The target is a GyrI-like domain-containing protein from an unclassified Paenibacillus.

Target sequence: MQEPSIQEVTRPAMSAIVMKVPCSGDEVRKAWRELQPRIAGLDGVNREQGFVFVPEWQWADGVKDLWVGVEVAPDIPRQNVPAGAELLALPARTYATVRAQGNRQQMYEAYDALGAWFRDTGRVRDVSEGSFSLEANSLQPVNPFDIPADEIDEFDFHIYAPIRA

Starting nanobody (VHH), numbered sequentially: EVQLVESGGGLVQPGGSLRLSCAASGYTSGIDTMGWYRQAPGKGREFVAAISYGGKPEYADSVKGRFTISRDNSKNTVYLQMNSLRAEDTAVYYCAAKRIGYDRKEYWGQGTQVTVSS

Predicted complex (target, then binder):
């Protein structure tokens, strides 16, 4: 009954303060922990969500890098970007999106559903350099970045896969 | 879960050939990259070769030109053809697979021994 539902959505341009890490859940969590004190006093930070940005251009050879961070106001001063972090700017674009909710298998089924959706609809996933998919995480009621990577077993996040115009 | 089972290891003379196989079973949907790593006694595990679902291979410099990786997606199986084997290729060879997913999960086989000795 609860099969993943794929929708097309247009997101506005997005700015984020991020840290680039090797592609692993432990490295994501390490970077998340390091980033939080460095942004704690900043204005213009969306503190309700955390994002993992997945480089679509690495798809063919396997994803080696991830960027993890927080969305920020587009006018945030560059001097406010902490050492060890960078400003990531994404254009407005259309995504295929799905909510991945449930146990580990249901989480995998959401990714499978996205893949099938592109095959079935004929839409083309944008794998060009600079294109990112997003994993958007609510930090409440449970922040997934606080759960060790090998212990997380319940999921609730949104995947955004970029569609080529 | 995913289980990886290696086969094809053994004893071979220098200059000889072996073909390793690794079959994936269980929930195999979404497995993207499959590959091989090796570990000699007293050394760390080192990368040998990997191949994406689309068939694009990658090799460590030490094996390039001698080893060929391939996969059969219909059987969820990856192969490593090892030619011109040398004593330094002696190691336990481990199959590895990485799946698409939030958890960045990697799976490992239990390994198969390759011994190159005259």
């Amino acid at each position: 009954m609860q099969e993943p539902s794929i929708q097309e959505v247009t997101r506005p341009a997005m700015s984020a303060i991020v840290m680039k890490v090797p592609c692993s859940g432990d490295e994501v969590r390490k970077a998340w922990r390091e980033l939080q004190p460095r942004i704690a006093g900043l204005d213009g930070v969306n503190r309700e969500q955390g994002f993992v940005f997945v480089p679509e251009w690495q798809w063919a050879d396997g994803v080696k890098d991830l960027w993890v961070g927080v969305e920020v106001a587009p006018d945030i001063p560059r001097q406010n970007v902490p050492a060890g972090a960078e400003l990531l700017a994404l254009p407005a674009r259309t995504y295929a999106t799905v909510r991945a909710q449930g146990n580990r298998q249901q989480m995998y089924e959401a990714y499978d559903a996205l893949g099938a959706w592109f095959r079935d609809t004929g839409r083309v996933r944008d794998v060009s350099e600079g294109s990112f998919s997003l994993e958007a995480n609510s930090l409440q009621p449970v922040n997934p970045f606080d759960i060790p990577a090998d212990e997380i077993d319940e999921f609730d996040f949104h995947i955004y896969a970029p569609i080529r115009a | 879960e995913v289980q990886l089972v290696e086969s094809g290891g053994g004893l071979v003379q220098p200059g000889g050939s072996l073909r390793l196989s690794c079959a994936a079973s269980g929930y195999t949907s979404g497995i993207d990259t499959m590959g091989w790593y090796r570990q000699a006694p007293g050394k760390g595990r080192e990368f040998v070769a990997a191949i994406s679902y689309g068939g694009k291979p990658e090799y460590a410099d030490s094996v390039k030109g001698r080893f060929t990786i391939s996969r059969d997606n219909s059987k969820n199986t990856v192969y490593l053809q090892m030619n011109s084997l040398r004593a330094e290729d002696t190691a336990v060879y481990y199959c590895a697979a990485k799946r698409i997913g939030y958890d960045r999960k990697e799976y490992w086989g239990q390994g198969t021994q390759v011994t190159v000795s005259s």

Nothing here is measured in a laboratory: every structure and every effect is a computational prediction.

## Mutant 1

One would expect the S29D/Y102W/R104A mutant to bind more tightly than the starting design. The nanobody shifts position, and CDR3 Trp102 trades the tyrosine's contacts with target Met107 and Tyr111 for Val52, Pro144, Phe145 and Ile152, a hydrophobic cluster that plausibly suits the larger ring. Binder Ala104 gives up a salt bridge to target Glu135 but forms a backbone hydrogen bond with Gly25. In CDR1, Asp29 pairs with target Arg119, although it lies near the like-charged Asp112. The three mutations, whose effects cannot be separated, are carried forward in the working design.

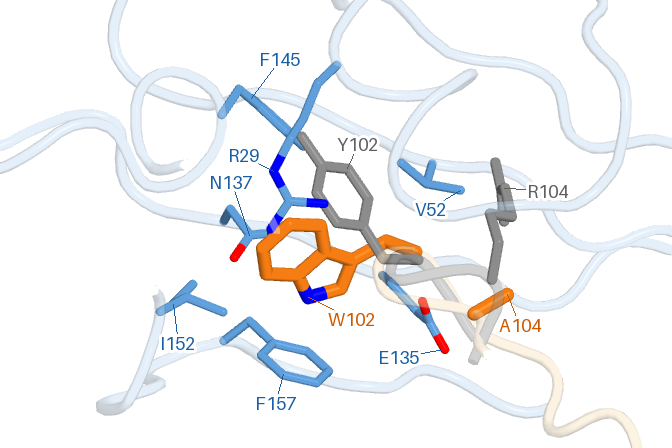
Y102W and R104A near target Val52, Glu135 and Phe145, with the old binder overlaid on the new pose (old side chains gray, new orange, target residues blue). In every panel, a dashed line is a polar contact in that particular model; only those that persist from model to model count as bonds in the text.

## Mutant 2

Y27R is predicted to bind far more loosely than the working design. CDR1 Tyr27 hydrogen-bonds to target Gln105 and lies against Tyr108, Glu109 and Asp112, whereas arginine only grazes Gln105. The binder moves, and its Asp32 loses contacts with target Trp59, Gly62 and Val63. Despite its acidic residues, this target helix seems to prefer a ring to a flexible cation. Tyr27 stays.

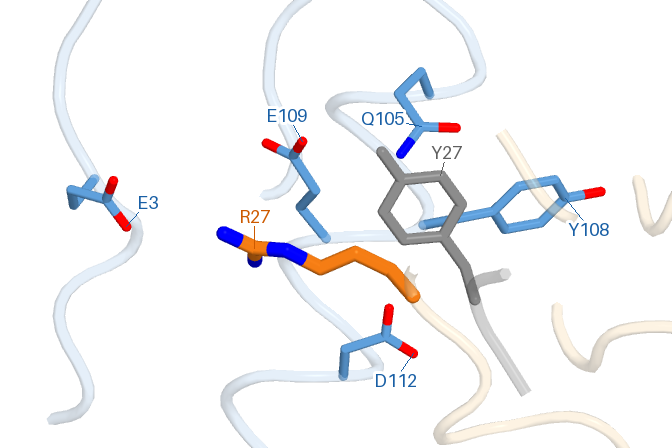
Y27R beside target Gln105, Tyr108, Glu109 and Asp112.

## Mutant 3

Swapping in G30R is expected to make the nanobody a stronger binder. CDR1 Gly30 hardly reaches target Trp59, while arginine rests against Trp59 and Tyr111 and forms a salt bridge with Glu56. These gains apparently outweigh the nearby positive charge of target Arg125 and the lost bridge from binder Asp29 to target Arg119. G30R joins the working design.

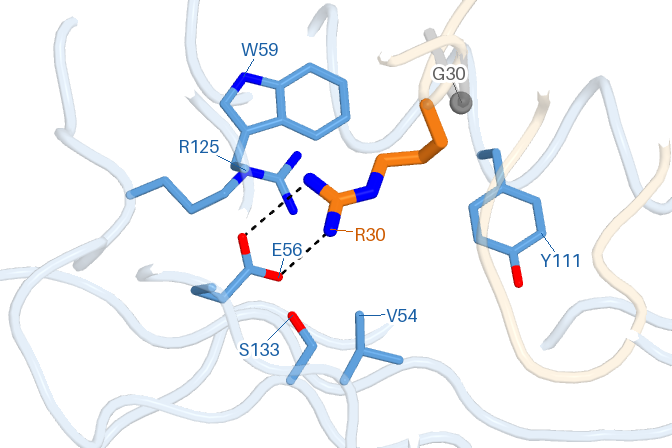
G30R among target Glu56, Trp59, Tyr111 and Arg125.

## Mutant 4

In predicted binding, the T28G/I100L/D103I mutant is severely impaired. In CDR3, Ile103 forfeits the aspartate's salt bridges to target Arg29 and Arg104 with little packing in return, and Leu100 keeps target Trp59 but loses Cys23 and Val63. CDR1 Gly28 gains backbone hydrogen bonds, yet neighboring Tyr27 lets go of target Gln105 and Tyr108. Any of these losses could contribute, and all three mutations are dropped.

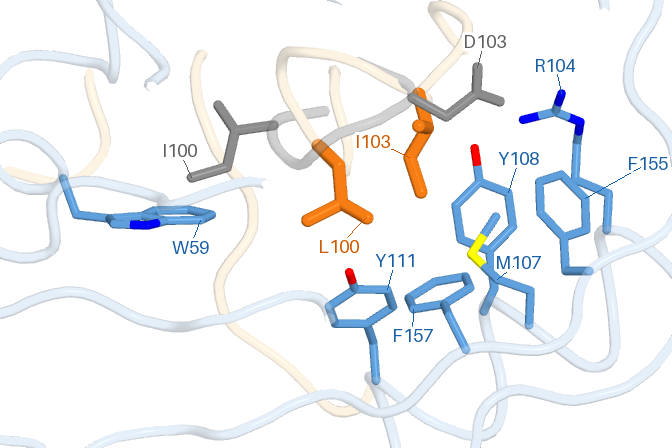
D103I and I100L with target Trp59, Arg104, Met107 and Tyr108.

## Mutant 5

There is reason to expect that R99Y, W102R and A104H, all in CDR3, together make binding much weaker. Binder Arg102 loses the tryptophan's packing with target Val52, Phe145 and Ile152 and brings positive charge near Arg29, probably a poor match for this largely nonpolar site. Binder His104 lacks the backbone bond to target Gly25, while Tyr99 preserves contact with target Tyr108. The working design is unchanged.

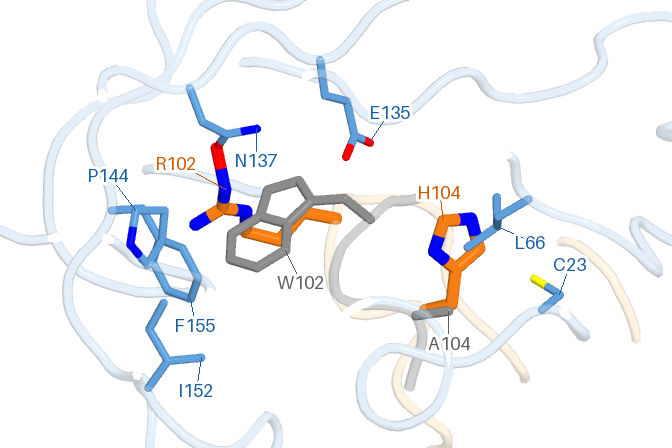
W102R and A104H near target Cys23, Leu66, Glu135 and Phe155.

## Mutant 6

If we introduce D29Q, S52N and R99Y, the prediction is much looser binding. CDR1 Gln29 loses contact with target Tyr111 and the backbone bond to Asp112. In CDR2, Asn52 hydrogen-bonds to the backbone of target Asp61 instead of Ala60. Binder Tyr99 still meets target Tyr108, but binder Arg30 loses its bridge to target Glu56. A disturbed CDR1 may explain the decline, though no single mutation can be blamed. None is kept.

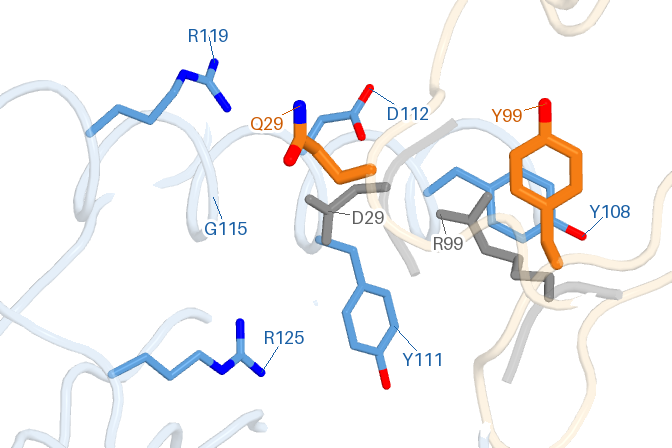
D29Q and R99Y beside target Tyr108, Tyr111 and Asp112.

## Mutant 7

One would expect the D32N/P57A/I100V/D103L mutant to bind more tightly than the working design. CDR3 Leu103 exchanges salt bridges for hydrophobic packing with target Met107, Ala149 and Phe155. Isoleucine makes no such contacts in mutant 4, so shape may matter, although the accompanying mutations differ. CDR1 Asn32, whose amide can donate hydrogen bonds, adds one to the backbone of target Trp59. Binder Val100 retains the contacts of Ile100, and CDR2 position 57 has no stable contact before or after. All four are adopted, with the credit unresolved.

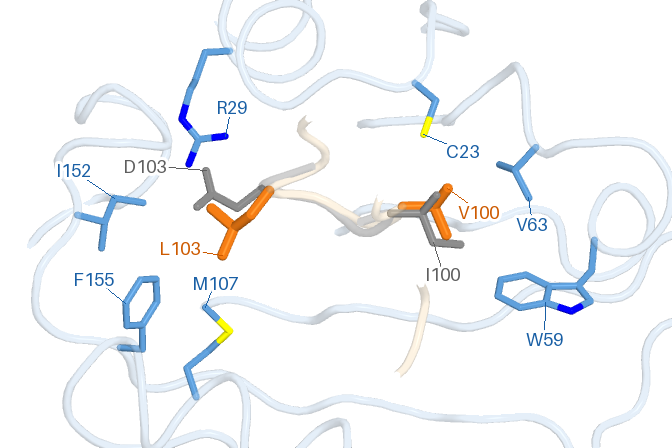
D103L and I100V among target Cys23, Trp59, Met107 and Phe155.

## Mutant 8

R99G is predicted to bind more loosely than the working design. CDR3 Arg99 leans on target Tyr108, which glycine cannot do. Binder Tyr27 also loses its hydrogen bonds and Arg30 its salt bridge, suggesting that the side chain at 99 helps seat CDR1. Arg99 is retained.

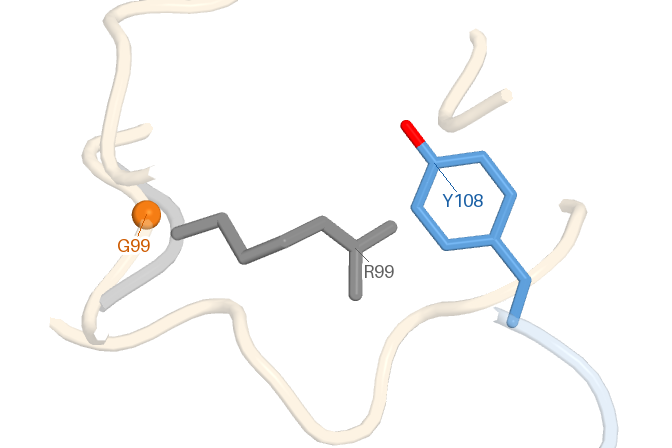
R99G next to target Tyr108.

## Mutant 9

Swapping K98D, R99H and G101S into CDR3 is expected to leave a weaker binder. Asp98 loses the lysine's packing and hydrogen bond with target Cys23, perhaps because it is too short, and binder Asn32 disengages from target Trp59. Binder His99 and Ser101 both reach target Tyr111, and the serine bonds to target Glu135, but these additions apparently fail to compensate. The set is discarded.

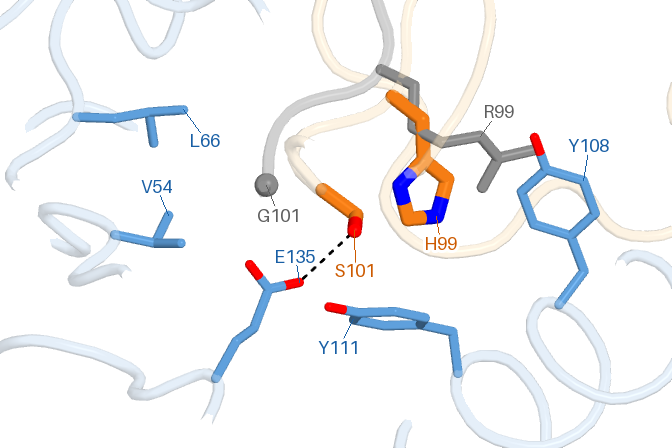
G101S and R99H near target Tyr108, Tyr111 and Glu135.

## Mutant 10

Modelled binding of the Y53F/G55Y/K98W/G101W mutant is greatly impaired. In CDR3, Trp98 loses the hold on target Cys23, while Trp101 meets target Val54 and adjacent Trp102 loses its backbone bond to target Arg29. In CDR2, Phe53 adds contact with target Ala60, but Tyr55 finds no lasting partner. The added bulk may unsettle CDR3, though the contacts only partly explain so large a drop. None is carried forward.

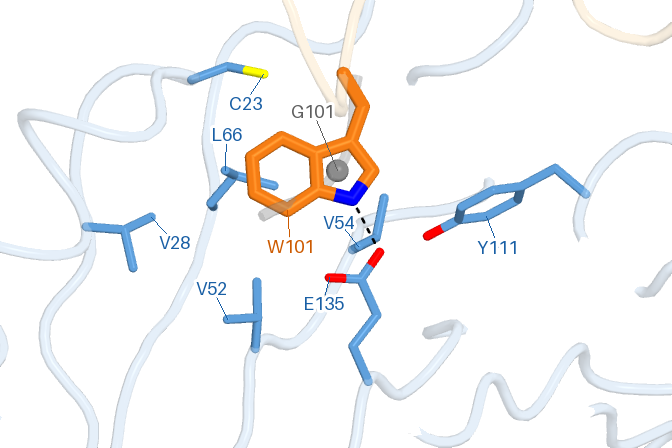
G101W among target Cys23, Val54, Leu66 and Glu135.

## Mutant 11

There is reason to expect that D29E makes binding neither appreciably stronger nor weaker. The longer CDR1 side chain keeps the aspartate's contacts, including a salt bridge to target Arg125, and adds a bridge to Arg119 and packing with Gly115. Its greater flexibility may offset these gains. Asp29 remains in the working design.

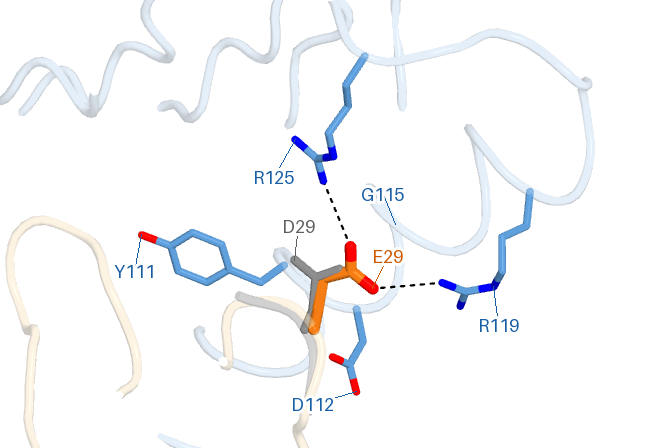
D29E with target Asp112, Gly115, Arg119 and Arg125.

## Mutant 12

If we introduce I31F, G54N, V100G and Y107F, we can expect far looser binding. CDR3 Gly100 gives up the valine's packing against target Cys23, Trp59 and Val63, plausibly leaving a hydrophobic gap. Binder Phe107 touches target Tyr108 but cannot hydrogen-bond to it. CDR1 Phe31, like isoleucine, only brushes target Trp59, and CDR2 Asn54 gains a bond to target Asp61. Their separate effects are unknown, and all are dropped.

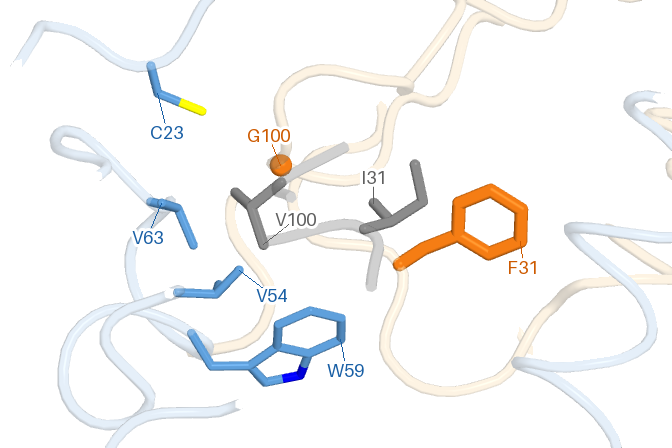
V100G and I31F near target Cys23, Trp59 and Val63.

## Mutant 13

One would expect the Y27H mutant to bind about as tightly as the working design. CDR1 His27 loses the hydrogen bonds to target Gln105 and Glu109, but still lies against Tyr108 and Asp112 and now bonds to the latter. Set beside Y27R, this suggests that a ring matters more than the tyrosine's particular hydrogen bonds. Tyr27 is kept.

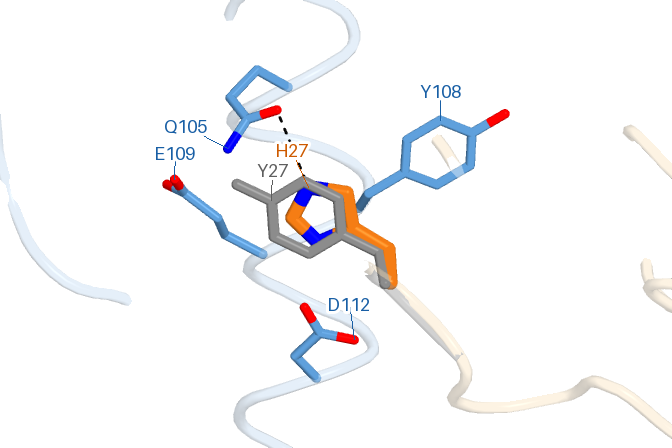
Y27H beside target Gln105, Tyr108, Glu109 and Asp112.

## Mutant 14

The Y27S/D29G/R30E/R99S mutant is predicted to bind far more loosely than the working design. In CDR1, Ser27 retains only target Tyr108, Gly29 loses the bridge to target Arg125, and the charge-reversed Glu30 loses target Glu56 and Trp59. CDR3 Ser99 no longer reaches target Tyr108. The combined loss of packing and charge pairing probably accounts for the result, and the working design stands.

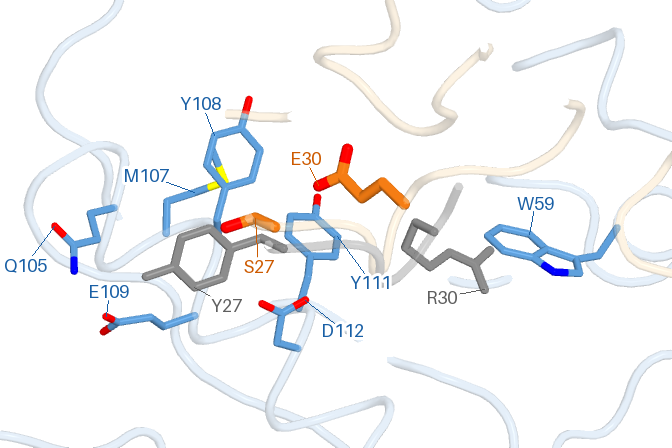
Y27S and R30E with target Trp59, Tyr108, Tyr111 and Asp112.

## Mutant 15

Swapping in S52L is expected to make the nanobody a weaker binder. CDR2 Ser52 hydrogen-bonds to the backbone of target Ala60. Leucine cannot, and although it still touches target Asp61, binder Lys56 no longer does. A small hydroxyl side chain seems to fit here, consistent with asparagine also losing the Ala60 bond in mutant 6. Ser52 stays.

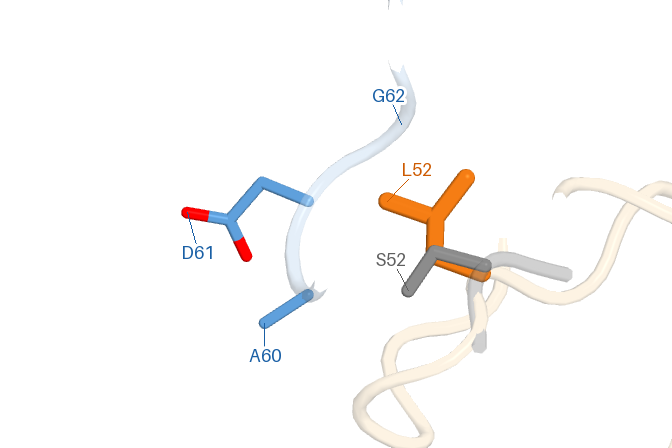
S52L beside target Ala60, Asp61 and Gly62.

## Final design

The best design is mutant 7, which carries S29D, G30R, D32N, P57A, I100V, Y102W, D103L and R104A. It is predicted to bind far better than the starting design, with a confidently modelled interface.

Final sequence: EVQLVESGGGLVQPGGSLRLSCAASGYTDRINTMGWYRQAPGKGREFVAAISYGGKAEYADSVKGRFTISRDNSKNTVYLQMNSLRAEDTAVYYCAAKRVGWLAKEYWGQGTQVTVSS

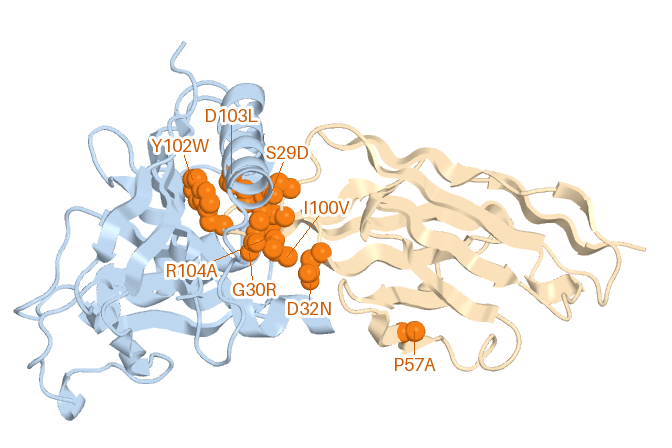
The final complex, with the target pale blue, the binder pale orange and side chains that differ from the start as orange spheres.

## What the predictions favor

In CDR1, single mutations support a ring at 27, tyrosine or histidine, against target Tyr108 and Asp112, and arginine at 30 to engage target Glu56, Trp59 and Tyr111. Either acidic residue serves at 29, near target Arg125. Elsewhere, they favor serine at 52 for the backbone of target Ala60, and arginine over glycine at 99 for target Tyr108.

Evidence for the other positions comes from combined mutations and is less certain. It favors a largely hydrophobic CDR3 surface: tryptophan at 102 in the cluster around target Phe145 and Ile152, leucine at 103 against target Met107 and Phe155, valine or isoleucine at 100 beside target Trp59, and a small alanine at 104. Binder Asn32 and Lys98 supply hydrogen bonds to the target backbone.

The predictions argue against arginine at 27, glycine at 99 and leucine at 52. More tentatively, they disfavor an acid at 30, replacing Lys98, removing the side chain at 100, bulk at 101 and positive charge at 102.